Antibody changes against a bacterial DUF4911 domain-containing protein

The target was a bacterial DUF4911 domain-containing protein: MATNCGTSETIKQRYRVDRSKIAFLRFIIEAYDGLAILTTLDSEAGFIELRIAPGCVRDVETILEDLEHDIMMEKVEI

The starting antibody Fv, numbered sequentially along each chain, was: VH: QVQLVQSGAEVKKPGSSVKVSCKASGGSSNGLIISWVRQAPGQGLEYLGWISIDYGLKKYNEKFKGRVTITADKSTSTAYMELSSLRSEDTAVYYCAREEDPGSDDDPDFYWGQGTMVTVSS VL: DVVMTQSPLSLPVTLGQPASISCRSSQSLLLSDGNNYLYWFQQRPGQSPRRLIYKASNRVSGVPDRFSGSGSGTDFTLKISRVEAEDVGVYYCMQEFKSPDTFGQGTKLEIK

Predicted complex (target, then binder):
Amino acid sequence: MATNCGTSETIKQRYRVDRSKIAFLRFIIEAYDGLAILTTLDSEAGFIELRIAPGCVRDVETILEDLEHDIMMEKVEI
Amino acid sequence: QVQLVQSGAEVKKPGSSVKVSCKASGGSSNGLIISWVRQAPGQGLEYLGWISIDYGLKKYNEKFKGRVTITADKSTSTAYMELSSLRSEDTAVYYCAREEDPGSDDDPDFYWGQGTMVTVSS
Amino acid sequence: DVVMTQSPLSLPVTLGQPASISCRSSQSLLLSDGNNYLYWFQQRPGQSPRRLIYKASNRVSGVPDRFSGSGSGTDFTLKISRVEAEDVGVYYCMQEFKSPDTFGQGTKLEIK
Repeated sequence: MATNCGTSETIKQRYRVDRSKIAFLRFIIEAYDGLAILTTLDSEAGFIELRIAPGCVRDVETILEDLEHDIMMEKVEI
Repeated sequence: QVQLVQSGAEVKKPGSSVKVSCKASGGSSNGLIISWVRQAPGQGLEYLGWISIDYGLKKYNEKFKGRVTITADKSTSTAYMELSSLRSEDTAVYYCAREEDPGSDDDPDFYWGQGTMVTVSS
Repeated sequence: DVVMTQSPLSLPVTLGQPASISCRSSQSLLLSDGNNYLYWFQQRPGQSPRRLIYKASNRVSGVPDRFSGSGSGTDFTLKISRVEAEDVGVYYCMQEFKSPDTFGQGTKLEIK
């Protein structure tokens, strides 16, 4: 999927995750070239932010839904 | 040692709103998450949601979304829970609780406030 | 929501005897990491709840070793090997597997 074809703003989604799995999540997410960038907001509380390329939200959510079988995580609000 | 102190008891009429405060003191405020749980008289516990005081990140129980608003004031380490459109079944003791290490496999501490009785009657 | 069902709801026990409380969930609480996201709380009369057991079988620091948790998937048990007077109160299971967190109805333990 071509995720870098535009200059549109990224979509931000925030999650609370098992803090011991943040590095693994980053590895998985960023292995998909151009889909999303993971930023750790608070490593102890397990808060992360995904900056998702426009048009890639569904792909990222599908990856996360699969990972939810192995990792405790939940999408959070501001 | 962490302590959570809640605002005092309230008596409200149906259709009105209530806002309960929960002030955290002692211990580290880094990564402080406050959960809200209620207990109707003679009933069990019901989860309302949580908020990170430092980041404003939150999660609501969908059952209450639209009626509950959880907020925080980082400068005073205080969380607030506001419940609107009150009904008689909202009569309960409302507790705040703090989780030290929400994603850890360690032996997490879990501290509760003293509870705030909210009575909804006409 | 995940429904948590406790039994019995009332549990009169003779001092010094064992007690057992059952908790059943409407769906599995076991994640592929091997953990069951099931917790036990104790609420003494007139007090706020306190956590006793985390992840089904691990005692919180300071909880007497007469308390133990067991079970996996959908069926869980809290056991007190020898009930003492200070154990009077209401016991709740809670799941943290799927949002929102949900509690069982509670089991009131009394000394008869």

Every complex described here was modeled, and every binding outcome is a prediction rather than a measurement.

The first mutant combined heavy-chain K59N and S104D, and the model found it about as likely to bind as the starting design. In CDR-H2, Asn59 kept the lysine's hydrogen bond to the backbone of target Lys75 but no longer lay against target Glu74, which heavy-chain Trp50 now covered. Position 104 in CDR-H3 only grazed target Arg19 with either side chain. The starting sequence remained the working design.

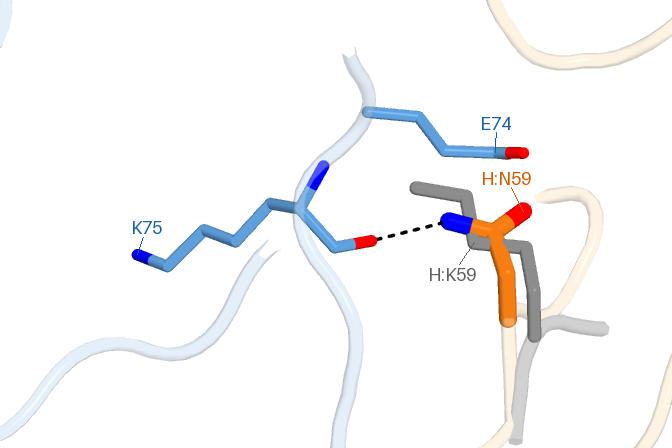
Heavy-chain K59N, with the old side chain in gray, the new one in orange, and target Glu74 and Lys75 in blue. Throughout, dashed lines are the polar contacts of just the one model drawn; some don't hold up in repeat predictions, and the text doesn't count them.

Heavy-chain G31A and P102W together made binding more likely, by the model. In CDR-H3, Pro102 had touched target Arg16 and Ala45, whereas Trp102 spread across target Arg16, Val17, Asp18, Met72, Met73 and Glu74. Ala31 in CDR-H1 gained contact with target Glu44, while a salt bridge from heavy-chain Lys65 to target Glu77 disappeared. The broad indole ring plausibly helped by spanning separate stretches of the target, although its effect was not isolated from the alanine's. Both changes entered the working design.

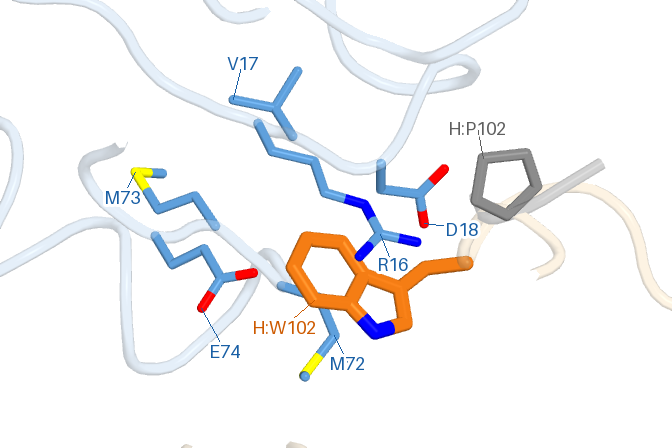
Heavy-chain P102W beside target Arg16 to Asp18 and Met72 to Glu74, with the old binder laid onto the new pose.

Light-chain D33K left the predicted chance of binding about the same. Asp33 in CDR-L1 sat near the like charge of target Asp18. Lysine removed that apparent repulsion but found no stable partner, which suggests that the charge here mattered little. The aspartate stayed.

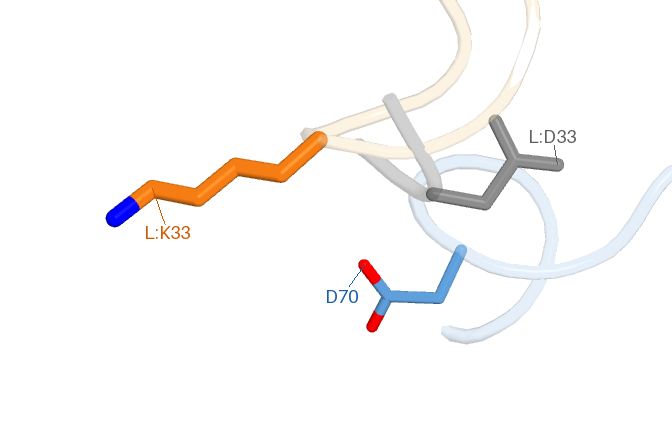
Light-chain D33K, shown with target Asp70.

A mutant with heavy-chain Y55F and L57V, both in CDR-H2, was less likely to bind in the model. Lacking a hydroxyl, Phe55 lost the tyrosine's hydrogen bond to the backbone of target Leu41, and its ring lay against target Asp42 and Phe47 instead of Leu41 and Asp42. Val57 still reached the leucine's partners, target Phe47, Val76 and Ile78. The missing hydrogen bond is the more visible explanation, but the shorter valine may have contributed. Neither change was kept.

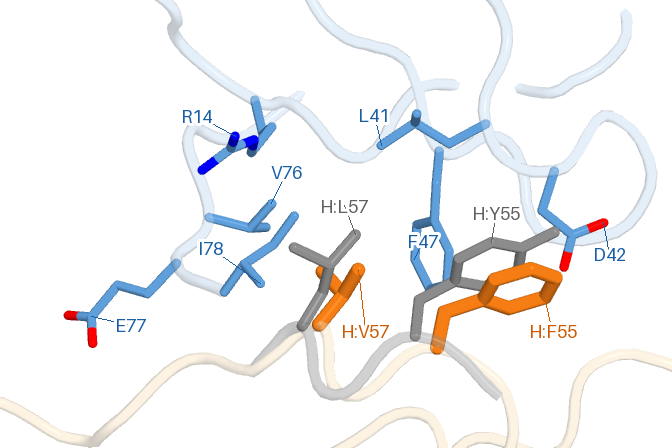
Heavy-chain Y55F and L57V among target residues including Leu41, Asp42, Phe47, Val76 and Ile78.

Pairing heavy-chain A31V with L57D lowered the modeled likelihood of binding. Asp57 formed a salt bridge with target Arg14 and still met Val76, but it gave up Phe47 and Ile78. Position 31 shifted its contact from target Glu44 to Ala45. A carboxylate is costly to strip of water beside a hydrophobic patch, and the new salt bridge may not have repaid that cost. The working design retained Ala31 and Leu57.

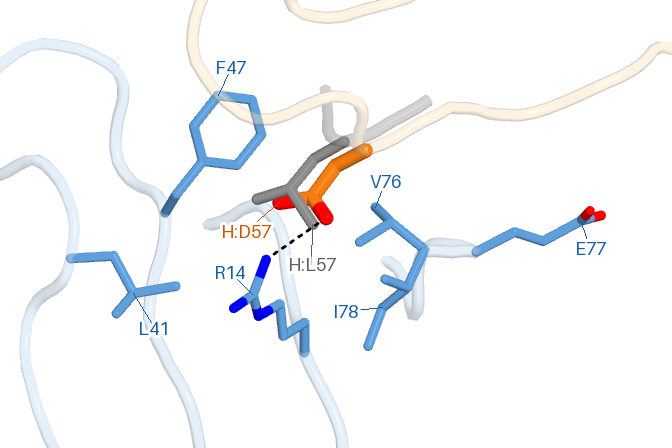
Heavy-chain L57D with nearby target residues, including Arg14, Phe47, Val76 and Ile78.

With heavy-chain K59S and light-chain S99Y, the model judged binding about as likely as before. Ser59 exchanged a hydrogen bond to the backbone of target Lys75 for one to target Glu74. In CDR-L3, Tyr99 rested against that same glutamate, which the serine had only brushed. This rearrangement brought no evident advantage and was not carried forward.

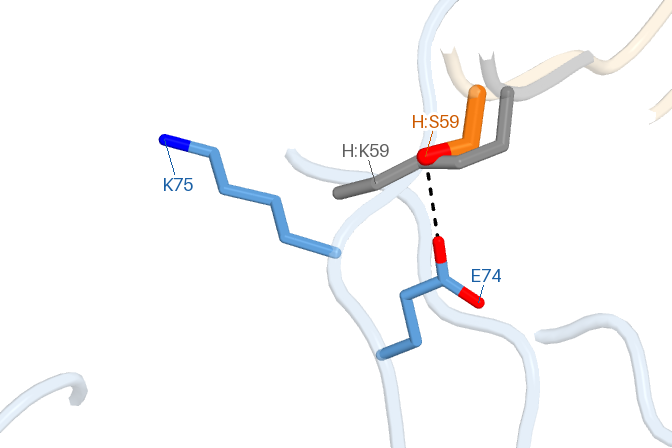
Heavy-chain K59S beside target Glu74 and Lys75.

Heavy-chain S52L with light-chain S32F gave a mutant predicted to be far less likely to bind. Heavy-chain Ser52 in CDR-H2 had sat against target Phe47, and light-chain Ser32 in CDR-L1 had hydrogen-bonded to target Asp70 and the backbone of His69. The model could not place the mutant reliably, so its contacts were unknown. Crowding or the loss of polar bonds could have been responsible. Both serines were retained.

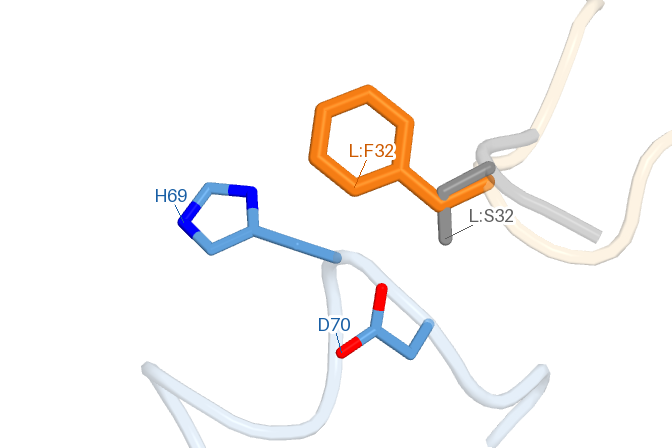
Light-chain S32F beside target His69 and Asp70.

When heavy-chain S52W was combined with K58Y, the predicted chance of binding fell sharply. Lys58 in CDR-H2 had lain along target Glu77 and Ile78, with a hydrogen bond between its backbone and that of Glu77. The mutant's position on the target was too uncertain to interpret. Bulk at position 52 was a feature shared with the previous mutant, but Tyr58 could not be cleared of blame, and the pair was dropped.

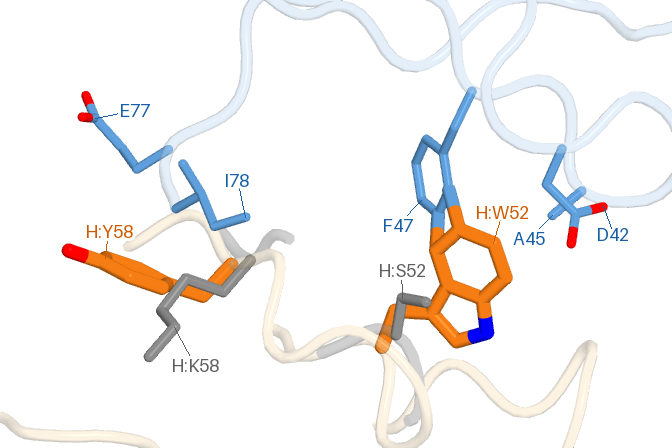
Heavy-chain S52W and K58Y with target Asp42, Ala45, Phe47, Glu77 and Ile78.

The mutant carrying heavy-chain L57A and W102I was much less likely to bind, by the model. Ala57 still touched target Phe47 and Ile78 but fell short of Val76. Ile102 kept target Arg16, Val17, Asp18 and Met72 but lost Met73 and Glu74. Both replacements were hydrophobic, so size and shape probably mattered at one or both sites. Leu57 and Trp102 stayed.

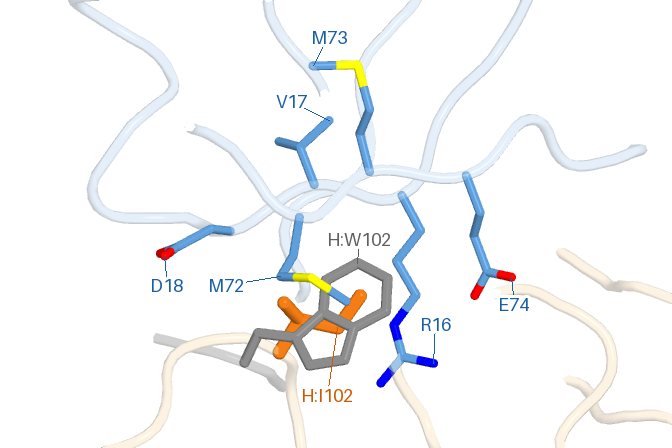
Heavy-chain W102I with target Arg16, Val17, Asp18, Met72, Met73 and Glu74.

Heavy-chain L57V and K58V made binding far less likely in the model. Val57 again preserved the leucine's partners, but Val58 had no lasting contact with the target, losing even the backbone hydrogen bond to Glu77. Heavy-chain Trp50 also lost its hydrogen bond to target Glu74, which instead formed a salt bridge with heavy-chain Lys59. Because valine has the same backbone groups as lysine, the adjacent beta-branched residues may have shifted this stretch of chain. The working design was unchanged.

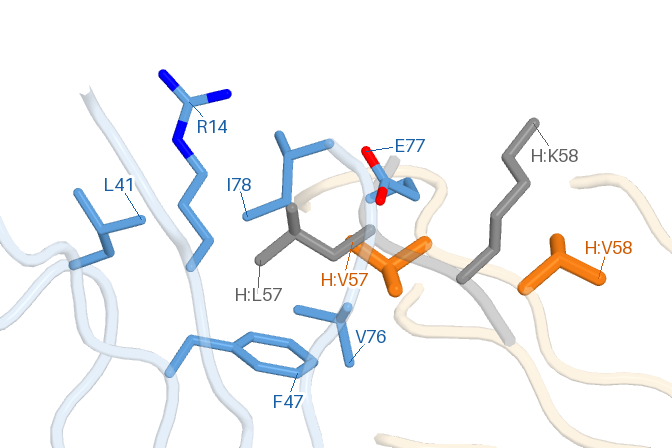
Heavy-chain L57V and K58V near target residues including Phe47, Val76, Glu77 and Ile78.

The single change heavy-chain D54Y raised the modeled likelihood of binding. Neither side chain at this CDR-H2 position made a persistent target contact, so direct contacts did not explain the gain. Next door, Tyr55 gained a hydrogen bond to target Asp42 and traded its packing against Leu41 for Phe47. Heavy-chain Lys65, in the framework, recovered its salt bridge to target Glu77. The effect may have come from a reshaped loop or from less negative charge near an acidic surface. Tyr54 joined the working design.

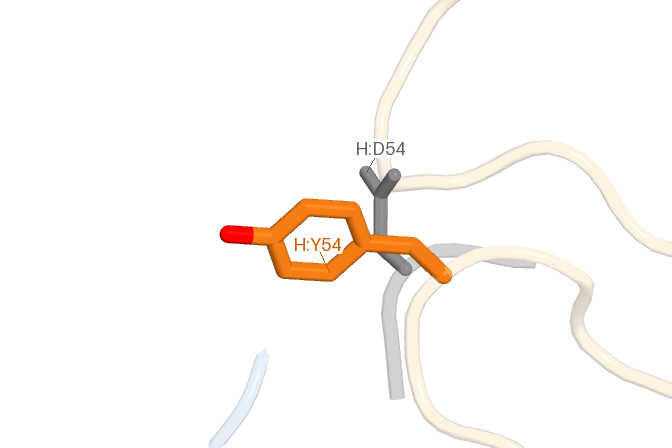
Heavy-chain D54Y, with no target residue close enough to be drawn.

Heavy-chain S52M, made alone, left the antibody far less likely to bind according to the model. Met52 touched target Ala45 instead of Phe47, and heavy-chain Ile33 and Trp50 lost their contacts with Phe47 as well. This mutant isolated position 52, and it agreed with the earlier ones containing leucine or tryptophan there. A small residue probably lets its neighbors close around the target's aromatic ring. Ser52 was kept.

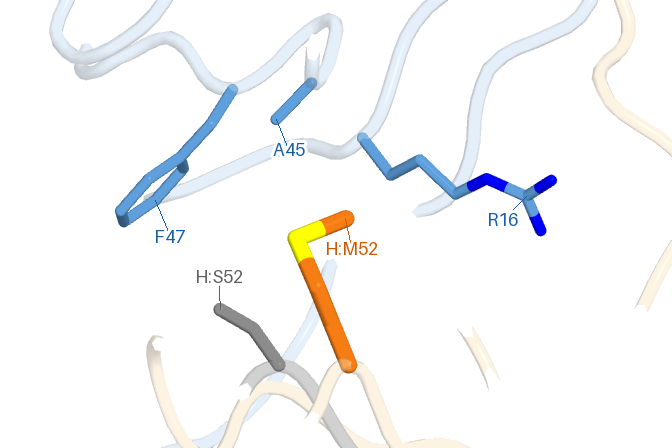
Heavy-chain S52M with target Arg16, Ala45 and Phe47.

Light-chain E96Q and F97Y, both in CDR-L3, made no appreciable difference to the predicted chance of binding. Position 96 only skimmed target Met72 before and after, while Tyr97 made lighter contact with that methionine than the phenylalanine had. These conservative changes appeared to be tolerated, but they were not adopted.

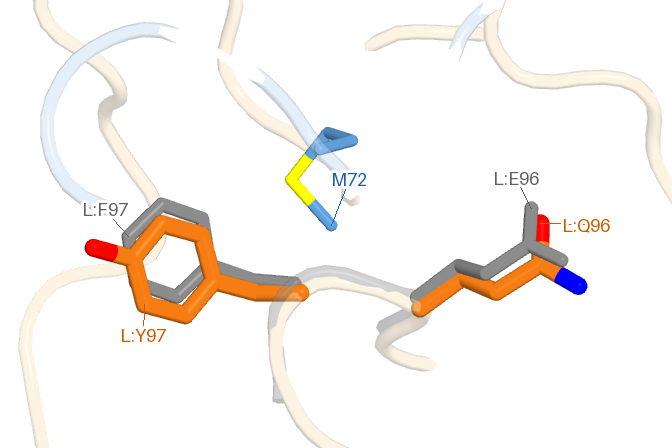
Light-chain E96Q and F97Y beside target Met72.

A mutant bearing heavy-chain S28T and D101I was more likely to bind, by the model. In CDR-H3, Asp101 had formed a salt bridge with target Arg19. Ile101 instead nestled against Arg19 and Ala45, and neighboring Trp102 gained a hydrogen bond from its backbone to that of Arg19. Light-chain Ser32 meanwhile lost its bond to target His69, and light-chain Asp33 a salt bridge to target Lys21. Arginine has a hydrocarbon stem as well as a charged tip, and covering that stem may be worth more than pairing with the charge. Position 28 in CDR-H1 stayed out of regular contact, making Ile101 the likelier contributor, though it was not tested alone. Both changes were carried forward.

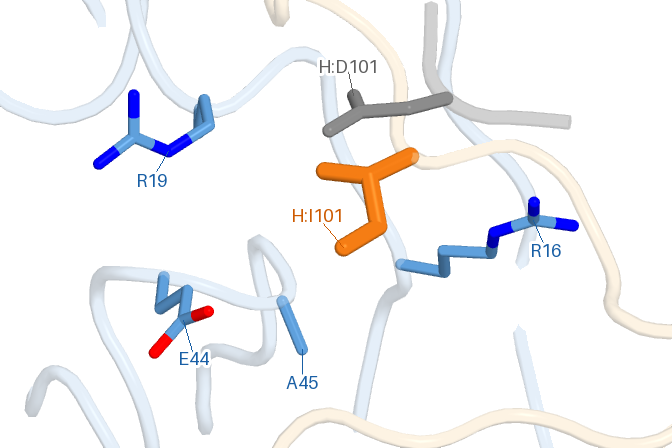
Heavy-chain D101I with target Arg16, Arg19, Glu44 and Ala45.

After heavy-chain G56R and E100Q, the modeled likelihood of binding was essentially unchanged. Arg56 in CDR-H2, like the glycine, made only glancing contact with target Glu77 and Ile78. Position 100 in CDR-H3 kept its hydrogen bond to target Arg16, made through the antibody's backbone, which may explain why the side-chain charge seemed unimportant. Neither change was adopted.

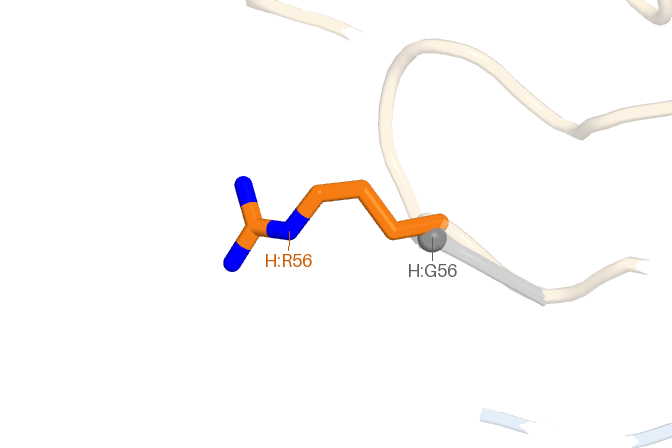
Heavy-chain G56R, with no target residue near enough to be shown.

The best design overall carried heavy-chain S28T, G31A, D54Y, D101I and P102W with the original light chain. The model placed it confidently on the target and found it far more likely to bind than the starting design. Its sequence was: VH: QVQLVQSGAEVKKPGSSVKVSCKASGGTSNALIISWVRQAPGQGLEYLGWISIYYGLKKYNEKFKGRVTITADKSTSTAYMELSSLRSEDTAVYYCAREEIWGSDDDPDFYWGQGTMVTVSS VL: DVVMTQSPLSLPVTLGQPASISCRSSQSLLLSDGNNYLYWFQQRPGQSPRRLIYKASNRVSGVPDRFSGSGSGTDFTLKISRVEAEDVGVYYCMQEFKSPDTFGQGTKLEIK

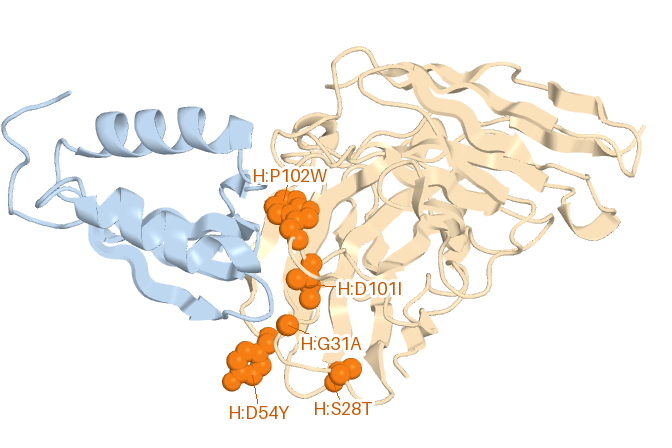
The whole final complex, with the target in pale blue, the binder in pale orange and the side chains that differ from the start as orange spheres.

Against this target, the predictions favored an interface carried mainly by CDR-H2 and CDR-H3. In CDR-H3 they favored a large aromatic at position 102, reaching from target Arg16 to Glu74, and a hydrophobic residue at 101 against target Arg19 and Ala45. Around target Phe47 they favored a small residue at heavy-chain 52, alongside the unvaried Ile33 and Trp50, with tyrosine at 54 apparently helping indirectly. Paired changes also supported keeping heavy-chain Tyr55 for its hydrogen bonding, Leu57 for its hydrophobic reach and Lys58 for its backbone pairing with target Glu77. Heavy-chain Glu99 supplied a salt bridge to target Arg16, and CDR-L1 covered target Asp70 to Met72.

The predictions argued most clearly against bulk at heavy-chain 52. With less certainty about the individual change responsible, they also disfavored removing the hydroxyl at heavy-chain 55, a shorter or acidic residue at 57, valine at 58 and a smaller side chain at 102. Throughout, close fit and backbone hydrogen bonds appeared to be better guides to predicted binding than added salt bridges.